The target is a C_GCAxxG_C_C family protein from Paludibacteraceae.

Target sequence: MSRKKSEEYFHVLPENLNCAQALLKGFQKEFTISDAEIEEFRAWGGGRAEGGICGALFAAERLLRQAGKPSIESEFIAATGHRNCPDIKESAFPCPHCVRIADELVEKKL

Starting nanobody, numbered sequentially along the chain: QVQLQQSGGGLVQAGGSLRLSCAASGRTSSILSTGWFRQAPGKEREFVGGIVLDFDILTYADSVRGRFTISRDDAKATVYLQMNSLKPEDTAVYYCATVVPRPLRGGYDTEIIWGQGTQVTVSS

Here is the predicted structure of the unmutated complex.
């Protein structure tokens, strides 16, 4: 029916996926993403991607570029108020919402 | 920096109930998720259920769905596992686990902090 959304994977035990991994996982079937690729993205959550970018946005931009679709960066910032990953508890817009917004924006561009 | 203290285990007859507690101390506001695992004699540790605290996202293993319920008391920094309709197959050592941020250069990762374990024994 509908795919399980990326936010439903974010730090859910036992897998404990970060925001970048959760975004990929939510689109795993649609982009034929391997489990190895998802594990690789563990390195890019928590502000560790280039410039401190939000891991969910980082992963979303990778998928959109792969699909030849426009960036969602402007829409993401408009919806969440930030581009970069804050301290997980200091954002006015908590990380699960950022994962949800990134997921929604990717889906709209596909 | 986060420590976990478990309580509430013991011996109970089949069909009975128990409530396990996982009380956190330290930087408890940093906890992202709490979950329950169990390990029966001769078996591998298995996931029972968990909660993502900021959004109350609940997950249960199929074997316990409908019988076990996770709840929380934020004032006590405690997560509970209510176990109803207990079966001998539920006999195990139960562990709580929390996902917490771990600072790294250039950002953060997470780590899992484990409780000490509590024995649950369900007699037939």
């Amino acid at each position: 029916m509908s795919r399980k959304k990326s936010e439903e994977y974010f730090h859910v035990l036992p897998e404990n996926l970060n925001c970048a991994q959760a975004l990929l996982k939510g689109f795993q079937k649609e982009f034929t993403i391997s489990d190895a690729e998802i594990e690789e993205f563990r390195a890019w959550g928590g502000g560790r991607a280039e410039g401190g970018i939000c891991g969910a946005l980082f992963a979303a931009e990778r998928l959109l570029r792969q699909a030849g679709k426009p960036s969602i960066e402007s829409e993401f910032i408009a919806a969440t108020g930030h581009r970069n990953c804050p301290d997980i508890k200091e954002s006015a817009f908590p990380c699960p919402h950022c994962v949800r917004i990134a997921d929604e924006l990717v889906e709209k561009k596909l | 920096q986060v420590q976990l203290q478990q309580s509430g285990g013991g011996l109970v007859q089949a069909g009975g109930s128990l409530r396990l507690s996982c009380a956190a101390s330290g930087r408890t506001s940093s906890i992202l998720s709490t979950g329950w695992f169990r390990q029966a004699p001769g078996k591998e540790r298995e996931f029972v259920g968990g909660i993502v605290l900021d959004f109350d996202i609940l997950t249960y293993a199929d074997s316990v769905r409908g019988r076990f319920t996770i709840s929380r008391d934020d004032a006590k920094a405690t997560v509970y596992l209510q176990m109803n309709s207990l079966k001998p197959e539920d006999t195990a050592v139960y562990y709580c686990a929390t996902v917490v941020p771990r600072p790294l250069r250039g950002g953060y990762d997470t780590e899992i902090i484990w409780g000490q374990g509590t024995q649950v024994t369900v007699s037939s």

All structures and binding changes here come from a model's prediction of each variant's interface, not from measurement.

The first mutant, D54→N in the binder's CDR2, is predicted to be tolerated, with no real change in binding. D54 has no stable partner, while the neutral asparagine rests against target P96. That contact brings no evident gain, and the starting design stays.

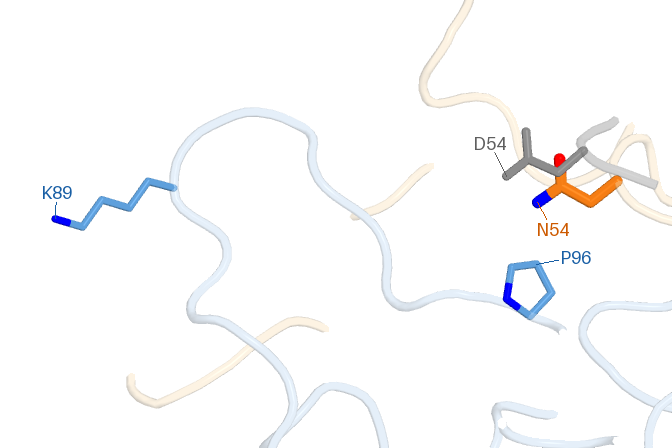
D54→N near target K89 and P96, with the old side chain gray, the new one orange and target residues blue. Throughout, dashed lines are the polar contacts of just the one model drawn; the text counts only contacts that most of the models share.

S29→N in CDR1 with Y108→N in CDR3 is predicted to diminish binding. Position 29 makes no lasting contact either way. The Y108 ring lies against target G46, C85 and I88, and its backbone hydrogen-bonds to G46 and R48. Asparagine keeps the G46 bond and meets K89, but loses the rest, which is the likelier cause. Neither edit is kept.

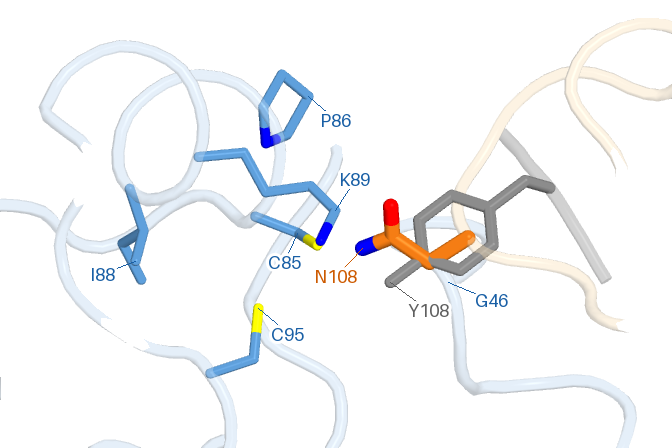
Y108→N among target G46, C85, I88 and K89.

I57→V in CDR2, together with G106→P and D109→E in CDR3, is predicted to be damaging and is dropped. V57 gains contact with target E8, but P106 loses the glycine's faint touch on G47 and R48. E109 preserves the salt bridge to target R48 without lying against it as aspartate does. A stiffer loop or longer acid may fit poorly, though the edits cannot be separated.

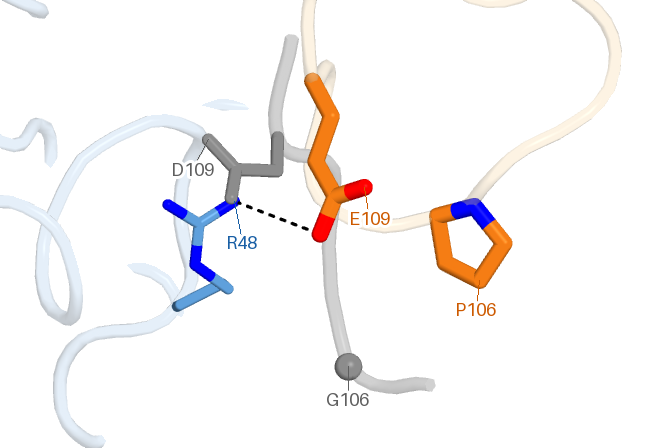
D109→E and G106→P beside target R48.

Binding is predicted to diminish with P101→L and Y108→R, both in CDR3, so neither stays. L101 loses a marginal contact with target I88. R108 still reaches target G46, but gives up both backbone hydrogen bonds and brings a positive charge near K89, probably an unfavorable pairing.

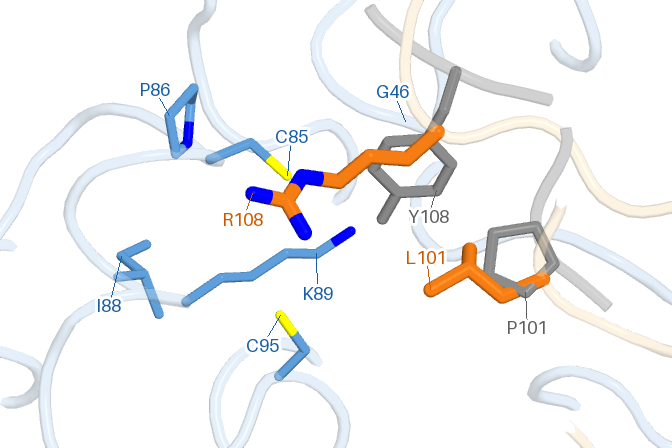
Y108→R and P101→L, with target G46, C85, I88 and K89.

The mutant carrying D54→L and Y108→S is predicted to be damaging and is set aside. L54 meets target P96, but the small serine retains none of the tyrosine's contacts. As with N108 and R108, binder D109 also stops lying against target R48, suggesting that the ring helps seat this stretch of CDR3.

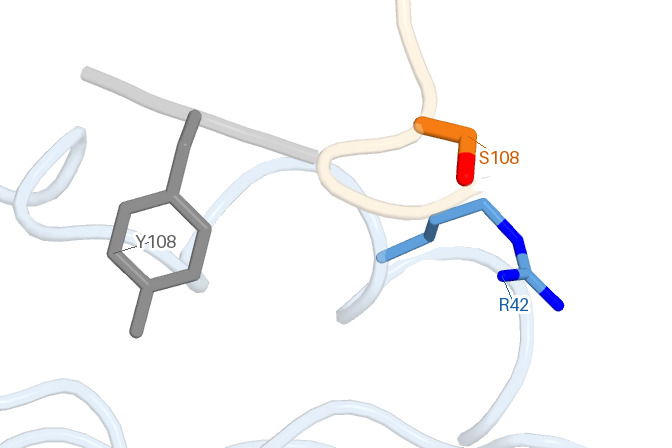
Y108→S with target R42, the old binder overlaid on the new pose.

Combining L32→F and T34→W in CDR1 with V99→K in CDR3 is predicted to be severely damaging, and all are discarded. Beforehand, L32 touches target H11, T34 grazes L13, and V99 sits against L13 and N16. The model cannot place the mutant reliably, so there are no new contacts to interpret. Added bulk or a buried charge could be responsible.

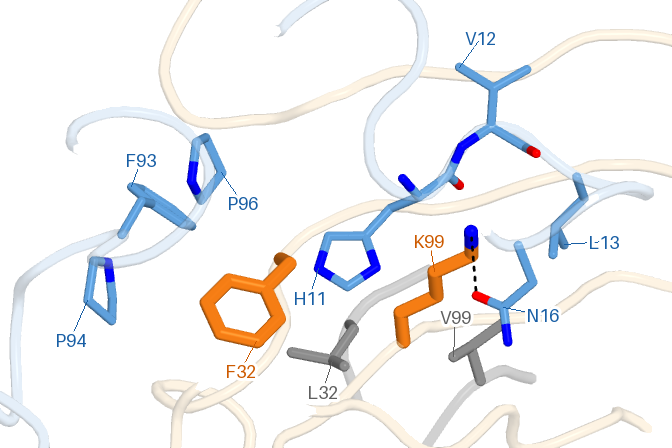
V99→K and L32→F near target H11, V12, L13 and N16.

S33→T in CDR1 is predicted to boost binding. Threonine keeps the serine's hydrogen bond to the backbone of target H11 and adds contact with L13. Its extra methyl group plausibly supplies nonpolar surface without sacrificing the hydroxyl. This becomes the best design so far.

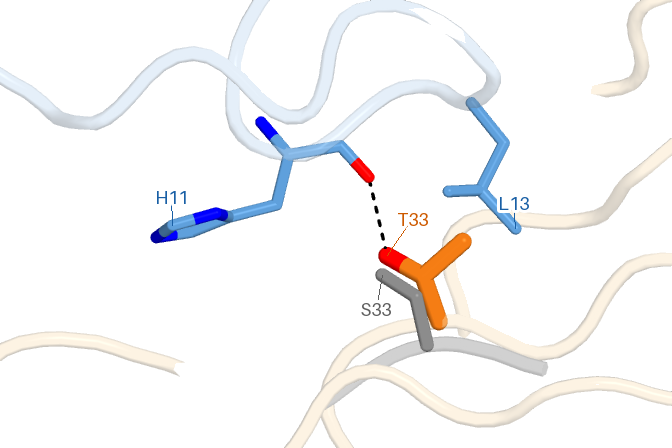
S33→T beside target H11 and L13.

Adding L32→V and D54→Y is predicted to be advantageous, and both are carried forward. V32 maintains contact with target H11. Where D54 only brushes target P96, tyrosine spreads across P94, P96 and H97 and hydrogen-bonds to H97. Binder F55 also gains target R100, and binder T59 gains V12. Aromatic rings stack well against prolines, making Y54 the likelier contributor, although this mutant does not isolate it.

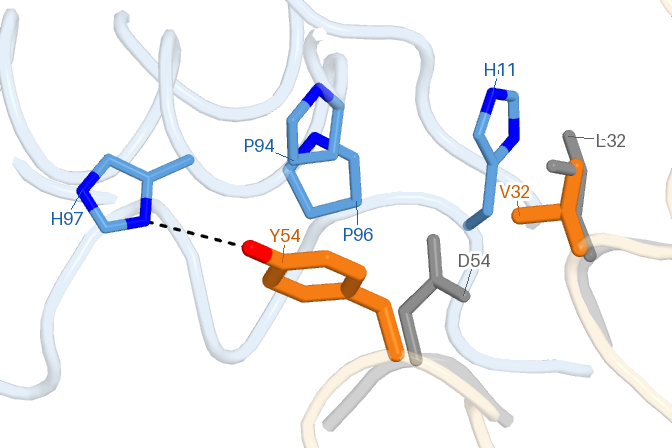
D54→Y and L32→V, with target H11, P94, P96 and H97.

I57→T is predicted to boost binding further and joins the best design so far. Isoleucine sits against target E8, whereas threonine only skims E7, E8 and V12, and binder F55 picks up target F10. A smaller, polar side chain may suit these acidic neighbors, but the direct contacts alone do not explain the gain.

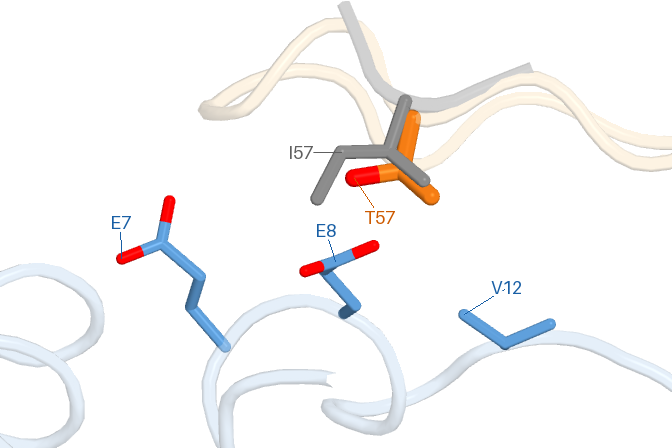
I57→T near target E7, E8 and V12.

In CDR3, P103→R, L104→V and I112→Y are together predicted to be advantageous, and all are retained. Position 103 stays clear of the target, and V104 largely withdraws from target R48. Y112 turns a glancing contact with target L13 into a full one. Binder F37 shifts from target P14 to L13, and T57 settles against V12. Better cover of this hydrophobic loop may account for the gain, but no single edit can take credit.

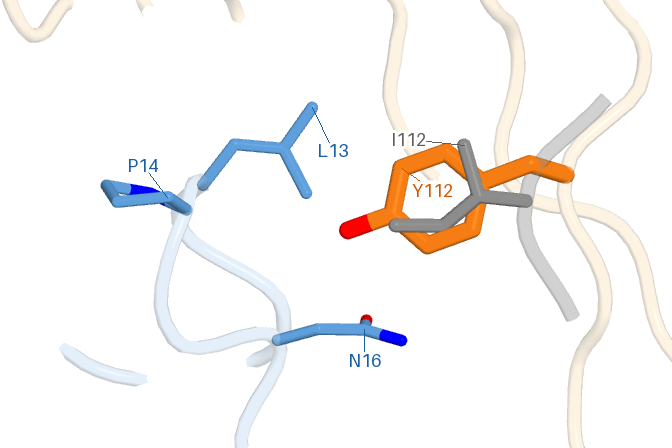
I112→Y beside target L13, P14 and N16.

Y54→N with Y108→D is predicted to diminish binding sharply, so both tyrosines stay. N54 loses target P94, P96 and H97, and neighboring binder F55 loses F10 and R100. D108 keeps both backbone hydrogen bonds and forms a salt bridge with target K89, but lacks the ring's close fit against G46 and K89. The charge pair apparently cannot make up for removing both rings.

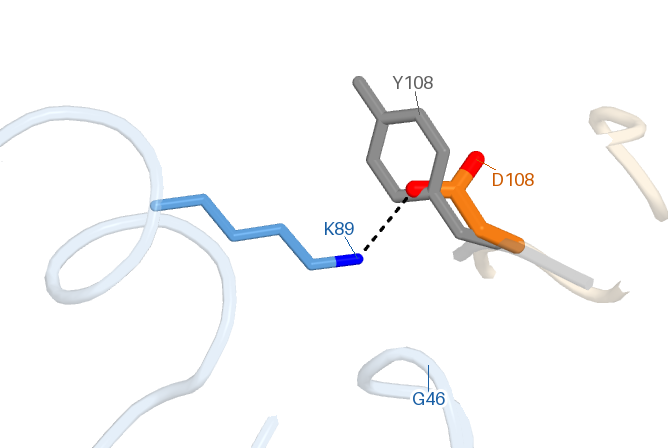
Y108→D with target G46 and K89.

On its own, F55→N in CDR2 is predicted to be damaging and is not kept. Phenylalanine lies among target E7, F10, P96 and R100, and asparagine holds none of them. Binder Y54 also loses target P94, while T57 and T59 lose V12, so the large hydrophobic ring appears to anchor much of CDR2.

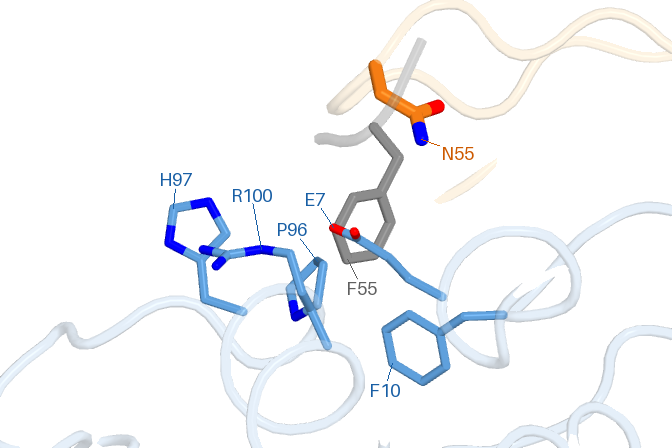
F55→N among target E7, F10, P96, H97 and R100.

Predicted binding diminishes with V32→E and Y112→E, leaving the best design so far unchanged. E32 gains a hydrogen bond to target H11 but loses the valine's contact with F10. E112 still reaches target L13, though a carboxylate is a poor partner for leucine. Nearby contacts rearrange, with binder T33 losing L13 and V52 losing V12. Either acid could be at fault.

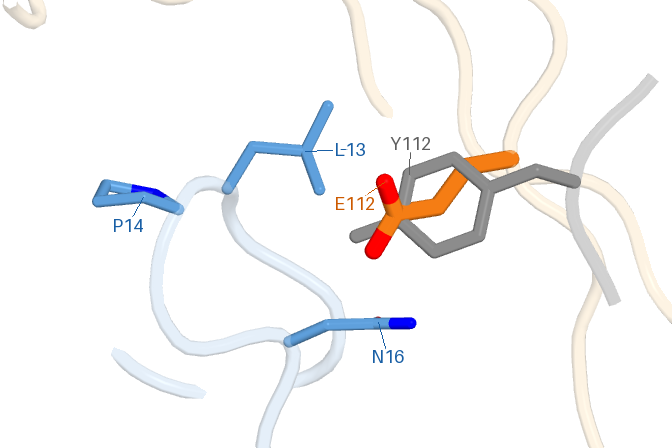
Y112→E beside target L13, P14 and N16.

The single edit Y54→A is predicted to diminish binding and is rejected. Alanine still touches target P96 but loses P94 and H97, including the hydrogen bond. This isolates the tyrosine's value. With the earlier N54 and L54 mutants, it suggests that reaching P96 alone is not enough.

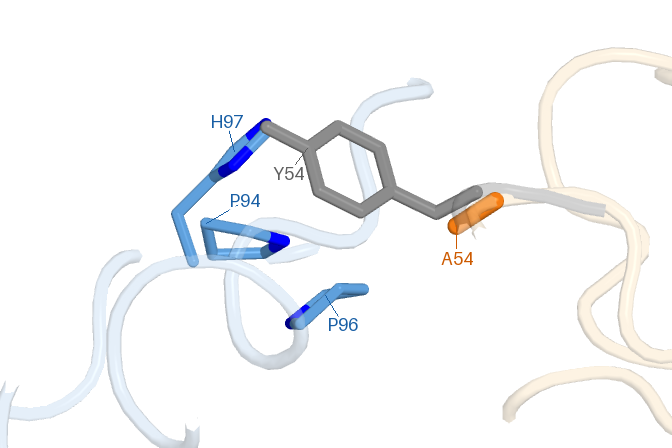
Y54→A with target P94, P96 and H97.

A mutant with V32→P, T57→V and V104→L is predicted to be very damaging, and none of its edits is adopted. P32 keeps target H11 but loses F10, V57 loosens from target V12, and L104 makes no stable contact. The salt bridge between binder D109 and target R48 also disappears.

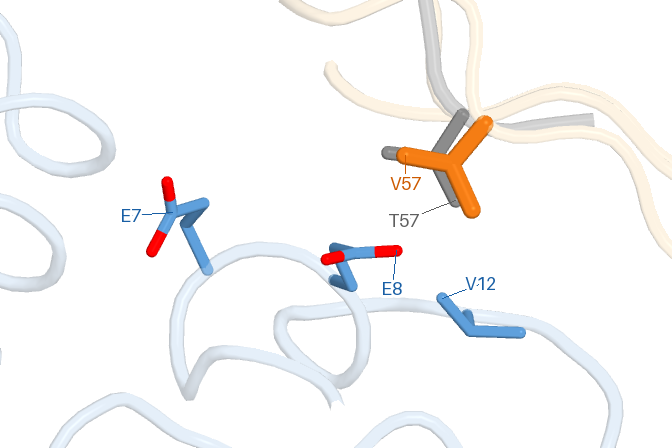
T57→V near target E7, E8 and V12.

V32→P alone is also predicted to diminish binding greatly, so valine stays. This edit could therefore account for the previous loss by itself. Proline again holds target H11 without F10, while binder F55 loses F10 and R100, and F37 loses L13. Its rigid backbone may distort CDR1 and shift the wider interface.

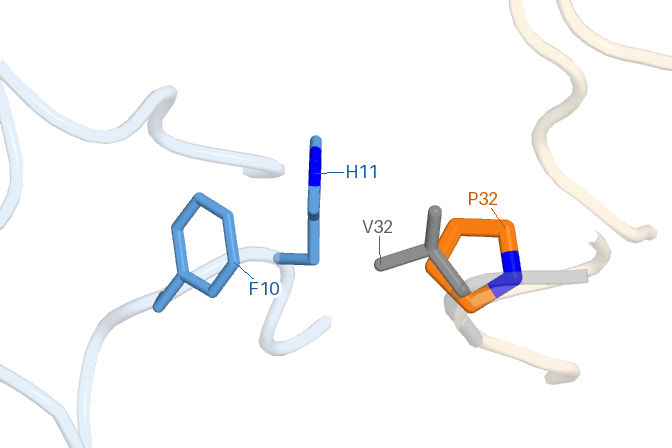
V32→P beside target F10 and H11.

The best design overall carries L32→V, S33→T, D54→Y, I57→T, P103→R, L104→V and I112→Y. It has a confidently modelled interface and is predicted to bind far better than the start.

Final sequence: QVQLQQSGGGLVQAGGSLRLSCAASGRTSSIVTTGWFRQAPGKEREFVGGIVLYFDTLTYADSVRGRFTISRDDAKATVYLQMNSLKPEDTAVYYCATVVPRRVRGGYDTEYIWGQGTQVTVSS

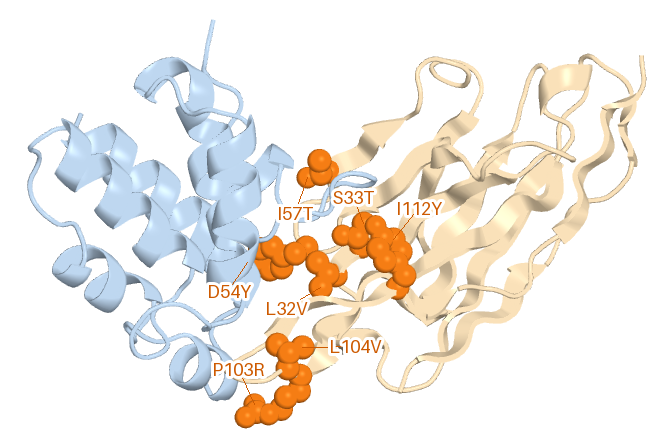
The final complex, with the target pale blue, the binder pale orange and side chains that differ from the start as orange spheres.

The predictions favor a binder that covers the target's F10 to N16 loop with mostly nonpolar surface. Binder V32 meets F10 and H11, while T33 bonds to the H11 backbone and touches L13. Framework F37 and F47, with V99 and Y112, surround target L13. Binder V52, T57 and T59 cover V12, with threonine preferred over isoleucine at 57, and T110 hydrogen-bonds to N16.

On either side, the predictions favor aromatic rings: binder Y54 across target P94, P96 and H97, F55 between F10, P96 and R100, and Y108 against G46 and K89, beside the salt bridge from binder D109 to target R48. The clearest things to avoid are proline at 32 and shrinking the rings at 54 or 55. Replacing Y108, putting acids at 32 and 112, and adding bulk or charge at 32, 34 and 99 are also disfavored, though these were tried only in combination.